A binder at this site has to deal with two kinds of chemistry side by side: a nonpolar patch of leucines, phenylalanine and alanine, and an acidic border where aspartates and exposed backbone need hydrogen-bond partners once water is displaced. The site belongs to a hemolysin-type calcium-binding repeat-containing protein from Nitrosomonas, and the sequence used may be a single domain of it. All structures were computed rather than measured, as was each verdict on whether a swap strengthened, weakened or maintained binding.

Target: MSISIDDESTGQDDFIGDDNNDHFHAGDGDNTLTGGGGDDGLDGGAGNDVLTGDLGNDVLIGGEGNDNLNGGDGDDHLDGGEGDDVLIGDLGDDVLHAGGGNDDLTGGAGNDQFSFYAAGNFTVQDFDASADLLVFESDSTGIDSLEKLLSEISSFEDTSEGVVVHFVNDVASITLIGIQSNDLSADMVGFS

Starting nanobody: QVQLVESGGGLVQPGGSLRLSCAASGRNVNKRSMNWVRQPPGKGLEWVSGIRKNGNRTVYADSVEGRFTIIRDNDKKMVYLQMTSLKTEDTAVYYCAKDIPLGALWTGGFDSEGQGTQVTVSS

The two are predicted to dock like this:
Amino acid sequence: MSISIDDESTGQDDFIGDDNNDHFHAGDGDNTLTGGGGDDGLDGGAGNDVLTGDLGNDVLIGGEGNDNLNGGDGDDHLDGGEGDDVLIGDLGDDVLHAGGGNDDLTGGAGNDQFSFYAAGNFTVQDFDASADLLVFESDSTGIDSLEKLLSEISSFEDTSEGVVVHFVNDVASITLIGIQSNDLSADMVGFS
Amino acid sequence: QVQLVESGGGLVQPGGSLRLSCAASGRNVNKRSMNWVRQPPGKGLEWVSGIRKNGNRTVYADSVEGRFTIIRDNDKKMVYLQMTSLKTEDTAVYYCAKDIPLGALWTGGFDSEGQGTQVTVSS
């Protein structure tokens, strides 16, 4: 039996799913949502939330606040929302939408997409140049082509930890750990 | 270390098709992203297309997307550019190139490595 809970309370709540496709919408407050098995939908709402998809192809939305999202096994969709978020795709081909703020993104194993739609300072911990993509969401960023992307970059800064791609007017930065500017090429970016 | 030889250019009418070839030699060719760039008459180099080392992703400049297809055959160490619906603005010397960093595209500071192959599109 699937579980569907919509809770708009401000309390700190724990939501634990079973092996079916579950849907949790937590309200305000610092909540913990666990999908379990099946293809689950987890929405933390406001507050600093912890979302775990576990098995299956899950959708995790942090919302407002500093959230911690782990997709688990399967092909997952994670959206940090506003605030300083930690997104972990883990196993499978995952899509990690950073959102705004200073976000920390780990794709894990598989062919992962790191998708950017808001201003912020983003760290990609494990970009795989042969499998992964940096994706710029054209409606929100105005970046719909390689030419437009290049016009929005103010600098490439190689550091001992990786390359920092700085955007004009300091609206964003993307740090790719373990990657230097000479390793980053056009086949590693995309537009949506 | 890597040698690149382009061929397949020629004179063609607008709307026509050509297939360019790039024969690559040397160590580690299959471990490189490969690209086509072109130099129109009186202009600098412009990037045209790229392909990942394993071939699973291709990317194109806006001006050629939908008309050009980049292909690689790692067993034969070949890269191709299949061009269709050619326009007069596609007239250029075409070069293949390995590993072009985004920073080099950003500054325009990349160079061709081979002799290139001339494509002329005129009515």

Numbering runs sequentially along each chain and follows no antibody scheme. The nanobody ends at position 123, so any higher number belongs to the target.

The first design made the swaps N54Y+R57Y in the starting nanobody. Asn54 had only grazed the target's Ser130, while Arg57 lay against Leu133 and Asp187 and hydrogen-bonded to the backbone of Asp187 and Val189. Computed binding went down. The model gave no dependable structure for the complex, but losing the arginine's backbone bonds was a plausible cause.

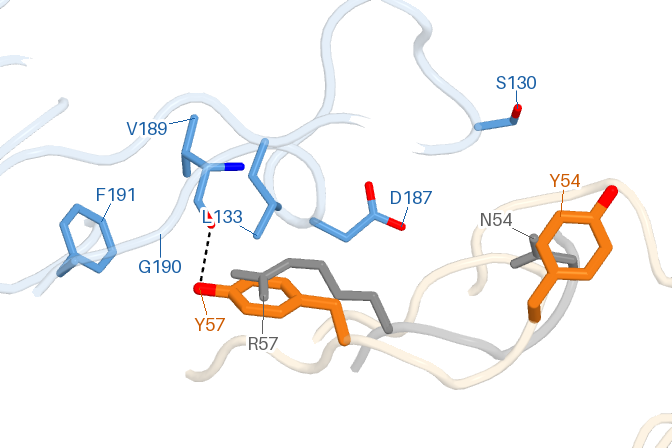
The N54Y+R57Y swaps, with old side chains in gray, new ones in orange and target residues, including Ser130, Leu133, Asp187 and Val189, in blue. Only one of the repeated predictions is pictured each time, with dashes for its possible hydrogen bonds; the description keeps to bonds found in a majority of the models.

P101N+L102F altered the nanobody's third binding loop. Pro101 had rested on the target's Asn182, and Leu102 sat among Phe156, Leu184, Ser185 and Ala186, pairing its backbone with that of Leu184. This design underperformed the start in silico by a wide margin and could not be placed reliably. Phenylalanine may have been too bulky, or the loop may have needed proline's stiffness.

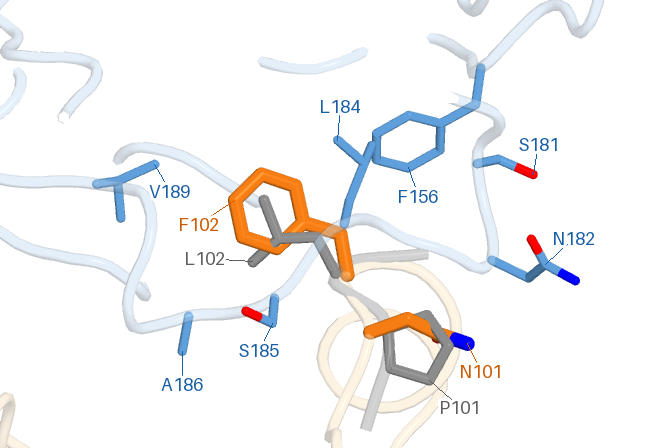
P101N+L102F beside target residues Phe156, Asn182, Leu184 and Ala186.

In R52W+P101Y, the proline on Asn182 was replaced along with Arg52, which had hydrogen-bonded to the target's backbone at Ser130, Ala131, Asp132 and Asp187. By the model, the result was far less likely to bind than the start. No trustworthy pose emerged. Tryptophan lacks arginine's charge and its fan of hydrogen-bond donors, which probably mattered at this acidic loop, although the proline swap could have contributed.

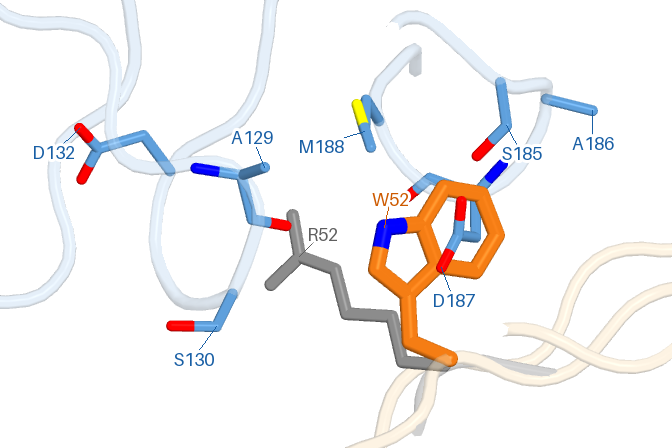
R52W laid onto the earlier design's pose, near target residues Ser130, Asp132 and Asp187.

R52N+L105W exchanged the same backbone-binding arginine together with Leu105, which had lightly brushed the target's Leu146, Leu150 and Ala186. Computed binding fell steeply, and the new contacts could not be established. Asparagine was probably too short to stand in for arginine, and tryptophan may have crowded the nonpolar patch.

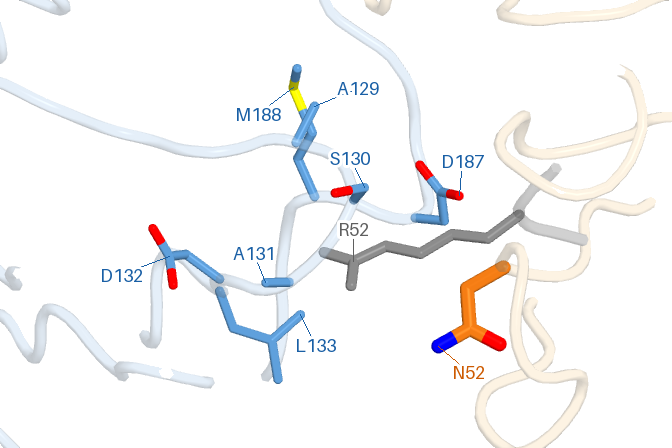
R52N with the target's Ala129 to Leu133, Asp187 and Met188.

V59K+L105Y changed that loosely held leucine as well as Val59, which had leaned on the target's Ala186 and Asp187. The pair badly underperformed the start in silico, leaving no reliable structure to inspect. Lysine might seem suited to an acidic target, but here it may have put a charge where nonpolar packing was needed. A large ring at 105 was again a possible culprit.

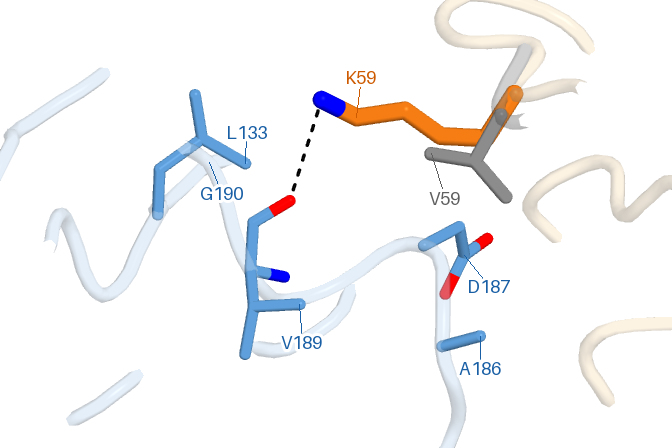
V59K near target residues Leu133, Ala186, Asp187 and Val189.

The single swap G103V added a side chain where glycine had scarcely reached the target's Phe156. Computed binding went up sharply, and this design became the running best. Val103 settled against Phe156 and Ser181, and the neighboring Leu102 gained contact with the target's Leu150, though Arg57 lost its bond to the Asp187 backbone. Valine likely filled a gap at the edge of the patch, and replacing a flexible glycine may also have steadied the loop.

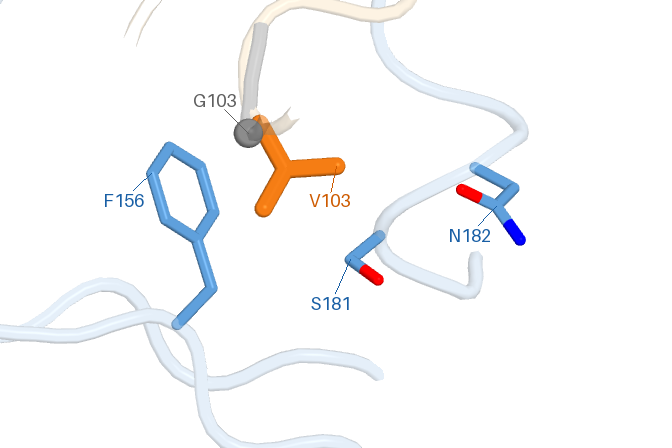
G103V alongside the target's Phe156, Ser181 and Asn182.

On that background, R57G removed the side chain that lay along the target's Leu133 and Asp187 and bonded to the Val189 backbone. The model rated it less likely to bind than the running best. Glycine kept only a faint touch on Asp187, and new contacts from the binder's Val59 to Leu146 and Asp62 to Glu147 apparently did not compensate. Made alone, this swap showed that the side chain at 57 contributed to predicted binding.

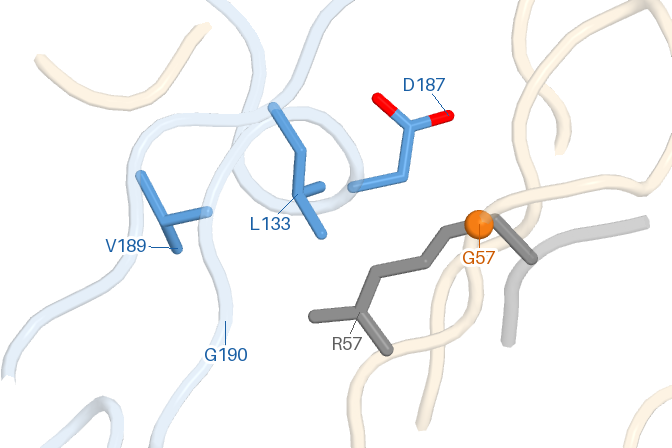
R57G facing target residues Leu133, Asp187, Val189 and Gly190.

L102W+V103D replaced the leucine nestled among the target's Leu150, Phe156 and Leu184 to Ala186, and the valine on Phe156 and Ser181. Computed binding dropped far below the running best, with no credible arrangement of the complex. An oversized ring and a negative charge beside a nonpolar patch were each plausible causes.

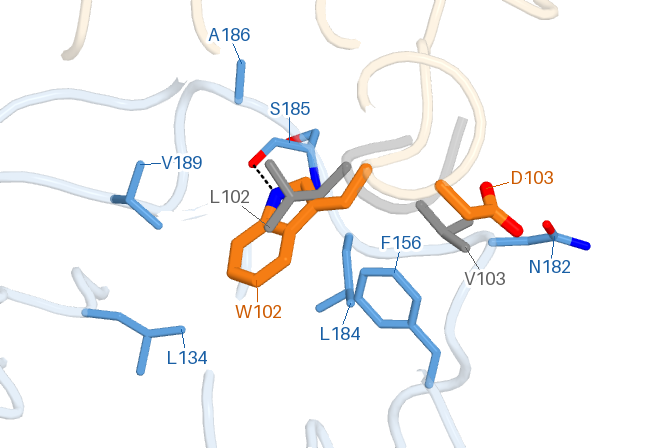
L102W+V103D among target residues Phe156, Asn182, Leu184 and Ala186.

I51L+L102V shortened the same well-surrounded leucine and changed Ile51, which had made only glancing contact with the target's Asp187. This design was much less likely to bind, by the model, and its pose was unresolved. Valine branches close to the backbone and probably could not reach as far into the patch, though an effect of I51L could not be excluded.

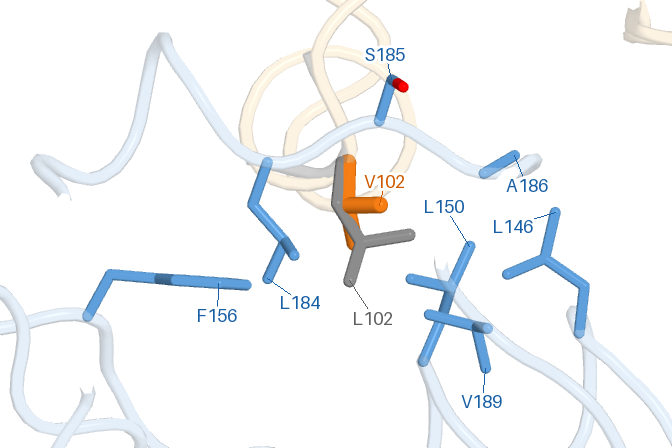
L102V with the target's Leu146, Leu150, Phe156 and Leu184.

V103S+W106L swapped the valine on the target's Phe156 and Ser181, plus Trp106, which had covered Leu150 and Ile153 to Phe156 and hydrogen-bonded to the backbone of Leu150 and Ile153. Computed binding held about level, so the G103V design remained the running best. Ser103 still touched Phe156, Leu106 kept Leu150 and Phe156, and Arg57 regained its bond to the Asp187 backbone. This suggested that a small side chain could suffice at 103 and that tryptophan's hydrogen bonds were dispensable in this combination.

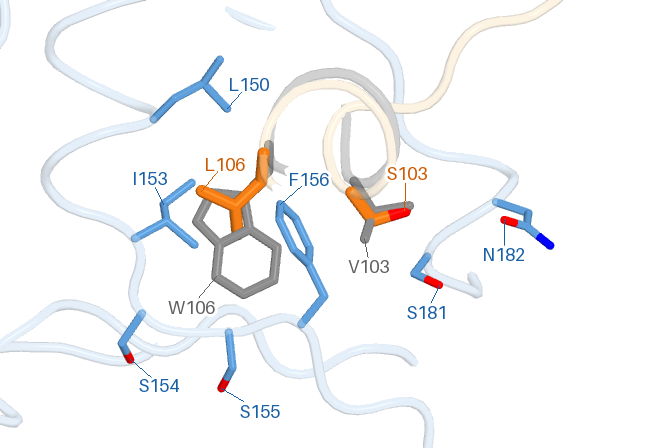
V103S+W106L next to target residues Leu150, Ile153, Phe156 and Ser181.

K53H+R57H put histidines in place of Lys53, which had rested on the target's Ser130, and Arg57, with its contacts to Leu133, Asp187 and the Val189 backbone. It outperformed the running best in silico, and both swaps were carried forward. His53 added a hydrogen bond to the Ser130 backbone, while His57 preserved the arginine's contacts. Nearby, Arg52 gained a bond to the Ala129 backbone and contact with Met188 but lost its bond to the Asp187 backbone. Since histidine is mostly neutral, hydrogen bonding seemed to matter more than positive charge at 53 and 57, though neither swap was tested alone.

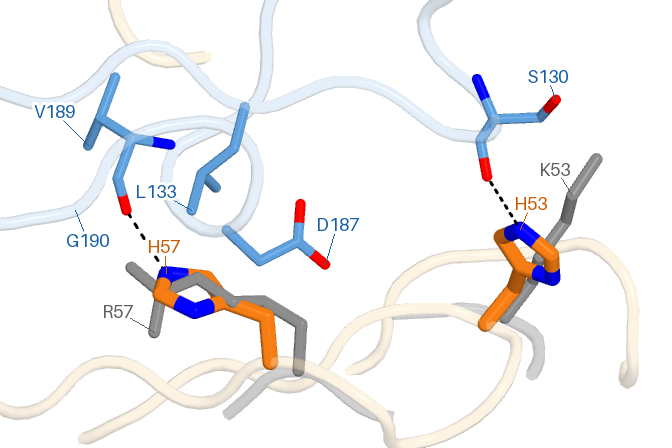
K53H+R57H opposite target residues Ser130, Leu133, Asp187 and Val189.

S33T+H57I changed Ser33, a hydrogen-bond partner of the target's Asp187, and the histidine bonded to the Val189 backbone. A large fall in computed binding followed. Thr33 kept its hydrogen bond and Ile57 still lay against Leu133 and Asp187, but the Val189 bond was gone. Arg52 also rearranged, forming a salt bridge with Asp187 and releasing Ala129 and Met188. The missing Val189 bond was a likely factor, as with glycine, and the extra methyl of Thr33 may have disturbed its neighbors.

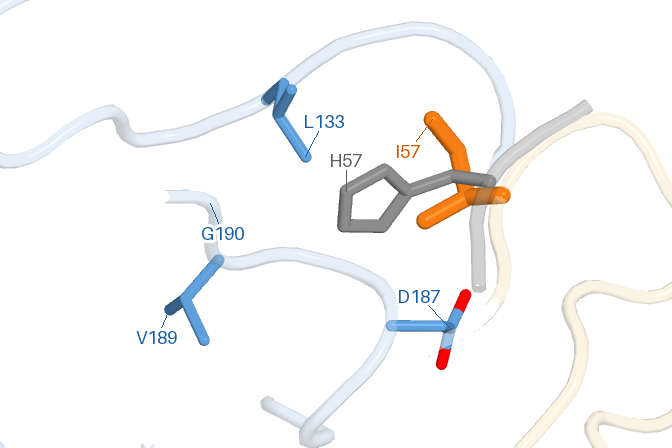
H57I against the target's Leu133, Asp187, Val189 and Gly190.

I100V+W106R involved Ile100, barely within reach of the target's Ser185 and Ala186, and the tryptophan spread over Leu150 and Ile153 to Phe156. The design underperformed the running best in silico. Val100 made a backbone hydrogen bond with Ala186, and Arg106 bonded to the backbone of Ile153 and Ser154 but no longer touched Leu150. The new polar contacts probably failed to repay the loss of nonpolar cover, which leucine at 106 had retained.

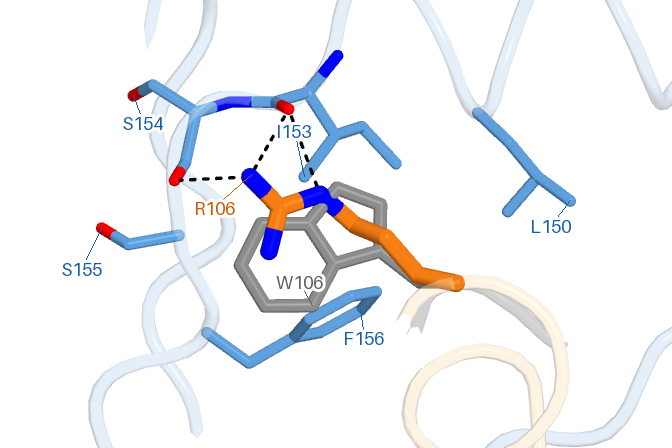
W106R beside target residues Leu150 and Ile153 to Phe156.

L102V+W106I placed smaller, branched side chains at two positions that had both contacted the target's Leu150 and Phe156. By the model, binding became far less likely. Ile106 still reached both residues, whereas Val102 kept its backbone bond with Leu184 but lost Leu150, Phe156 and Ala186. His53 also lost its bond to Ser130. Because Ile106 resembled the tolerated Leu106 in its contacts, the shortened side chain at 102 was the stronger suspect.

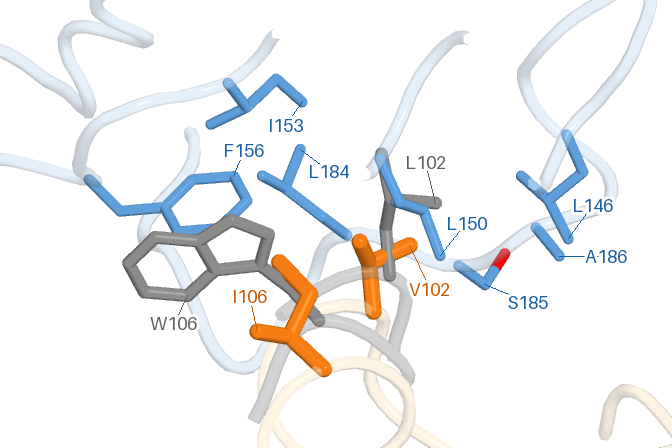
L102V+W106I with target residues Leu150, Ile153, Phe156, Leu184 and Ala186.

S33E+L105I replaced the serine bonded to the target's Asp187 and the leucine that skimmed Leu146, Leu150 and Ala186. Computed binding was essentially unchanged, and the design was not carried forward. Glu33 lost the hydrogen bond and brought its negative charge close to Asp187, while Ile105 made firm contact with Leu150 and Arg52 formed a salt bridge with Asp187. These gains may have offset the repulsion.

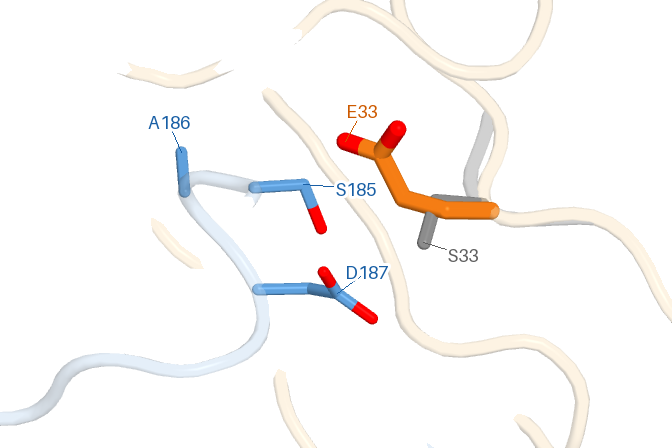
S33E near the target's Ser185, Ala186 and Asp187.

R52N+L102D altered Arg52, by now bonded to the target's backbone at Ala129 and Asp132, and Leu102, seated against Leu150, Phe156, Leu184 and Ala186. It heavily underperformed the running best in silico, and the model settled on no convincing complex. The swaps probably weakened both parts of the site, withdrawing a long cationic donor from the acidic loop and pushing a carboxylate into the nonpolar patch.

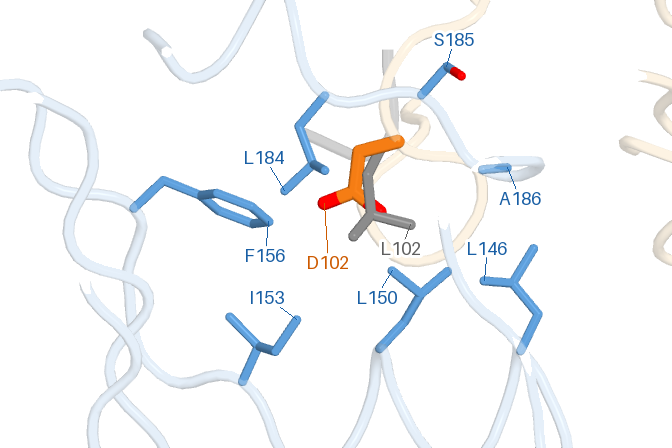
L102D laid onto the earlier design's pose, among target residues Leu150, Phe156, Leu184 and Ala186.

R32H+L105I combined a swap at Arg32, which had no persistent contact with the target, with one at Leu105, still only brushing Leu146, Leu150 and Ala186. Computed binding went up, making this the running best. Ile105 again pressed against Leu150, while His32 made no lasting contact. Closer packing at 105 was the visible explanation, but I105 was never introduced alone, and the contacts could not account for any contribution from His32.

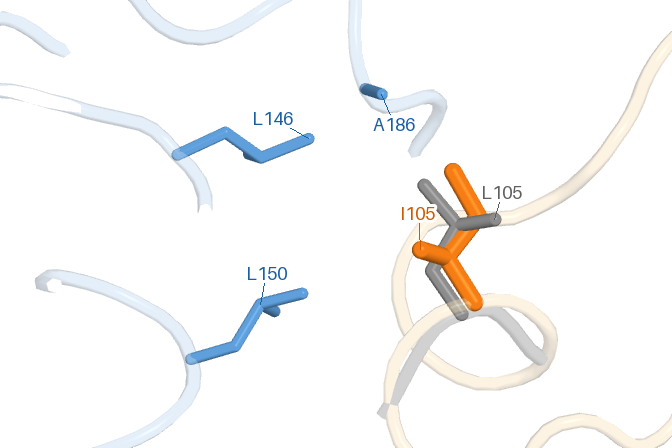
L105I with target residues Leu146, Leu150 and Ala186.

The best design overall carried R32H+K53H+R57H+G103V+L105I. It far outperformed the start in silico, and its interface was predicted with confidence.

Final nanobody: QVQLVESGGGLVQPGGSLRLSCAASGRNVNKHSMNWVRQPPGKGLEWVSGIRHNGNHTVYADSVEGRFTIIRDNDKKMVYLQMTSLKTEDTAVYYCAKDIPLVAIWTGGFDSEGQGTQVTVSS

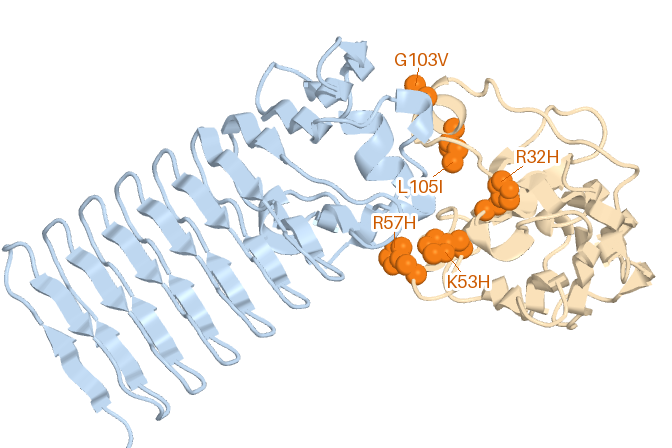
The whole final complex, with the target in pale blue, the binder in pale orange and the side chains that differ from the start as orange spheres.

On the target's nonpolar patch around Leu150 and Phe156, the predictions favored closely sized side chains: leucine at binder position 102, valine over glycine at 103, isoleucine at 105 and tryptophan at 106. Serine at 103 with leucine at 106 was tolerated. Along the acidic border they favored hydrogen bonds to the target's backbone, from Arg52 to the loop around Asp132, His53 to Ser130, and histidine or arginine at 57 to Val189. The binder's Trp47, Val59 and Pro101 supplied surrounding packing, and Ser33 bonded to the target's Asp187.

The predictions argued against replacing Arg52 or Leu102, since every such design fared far worse, although each carried a second swap. They also disfavored giving up the hydrogen bond from position 57. Large rings at 105, replacements for Pro101 and charges at 59, 103 or 106 were suspect on the weaker evidence of paired swaps. Despite the target's acidity, computed binding appeared to depend more on snug packing and well-placed backbone hydrogen bonds than on added positive charge.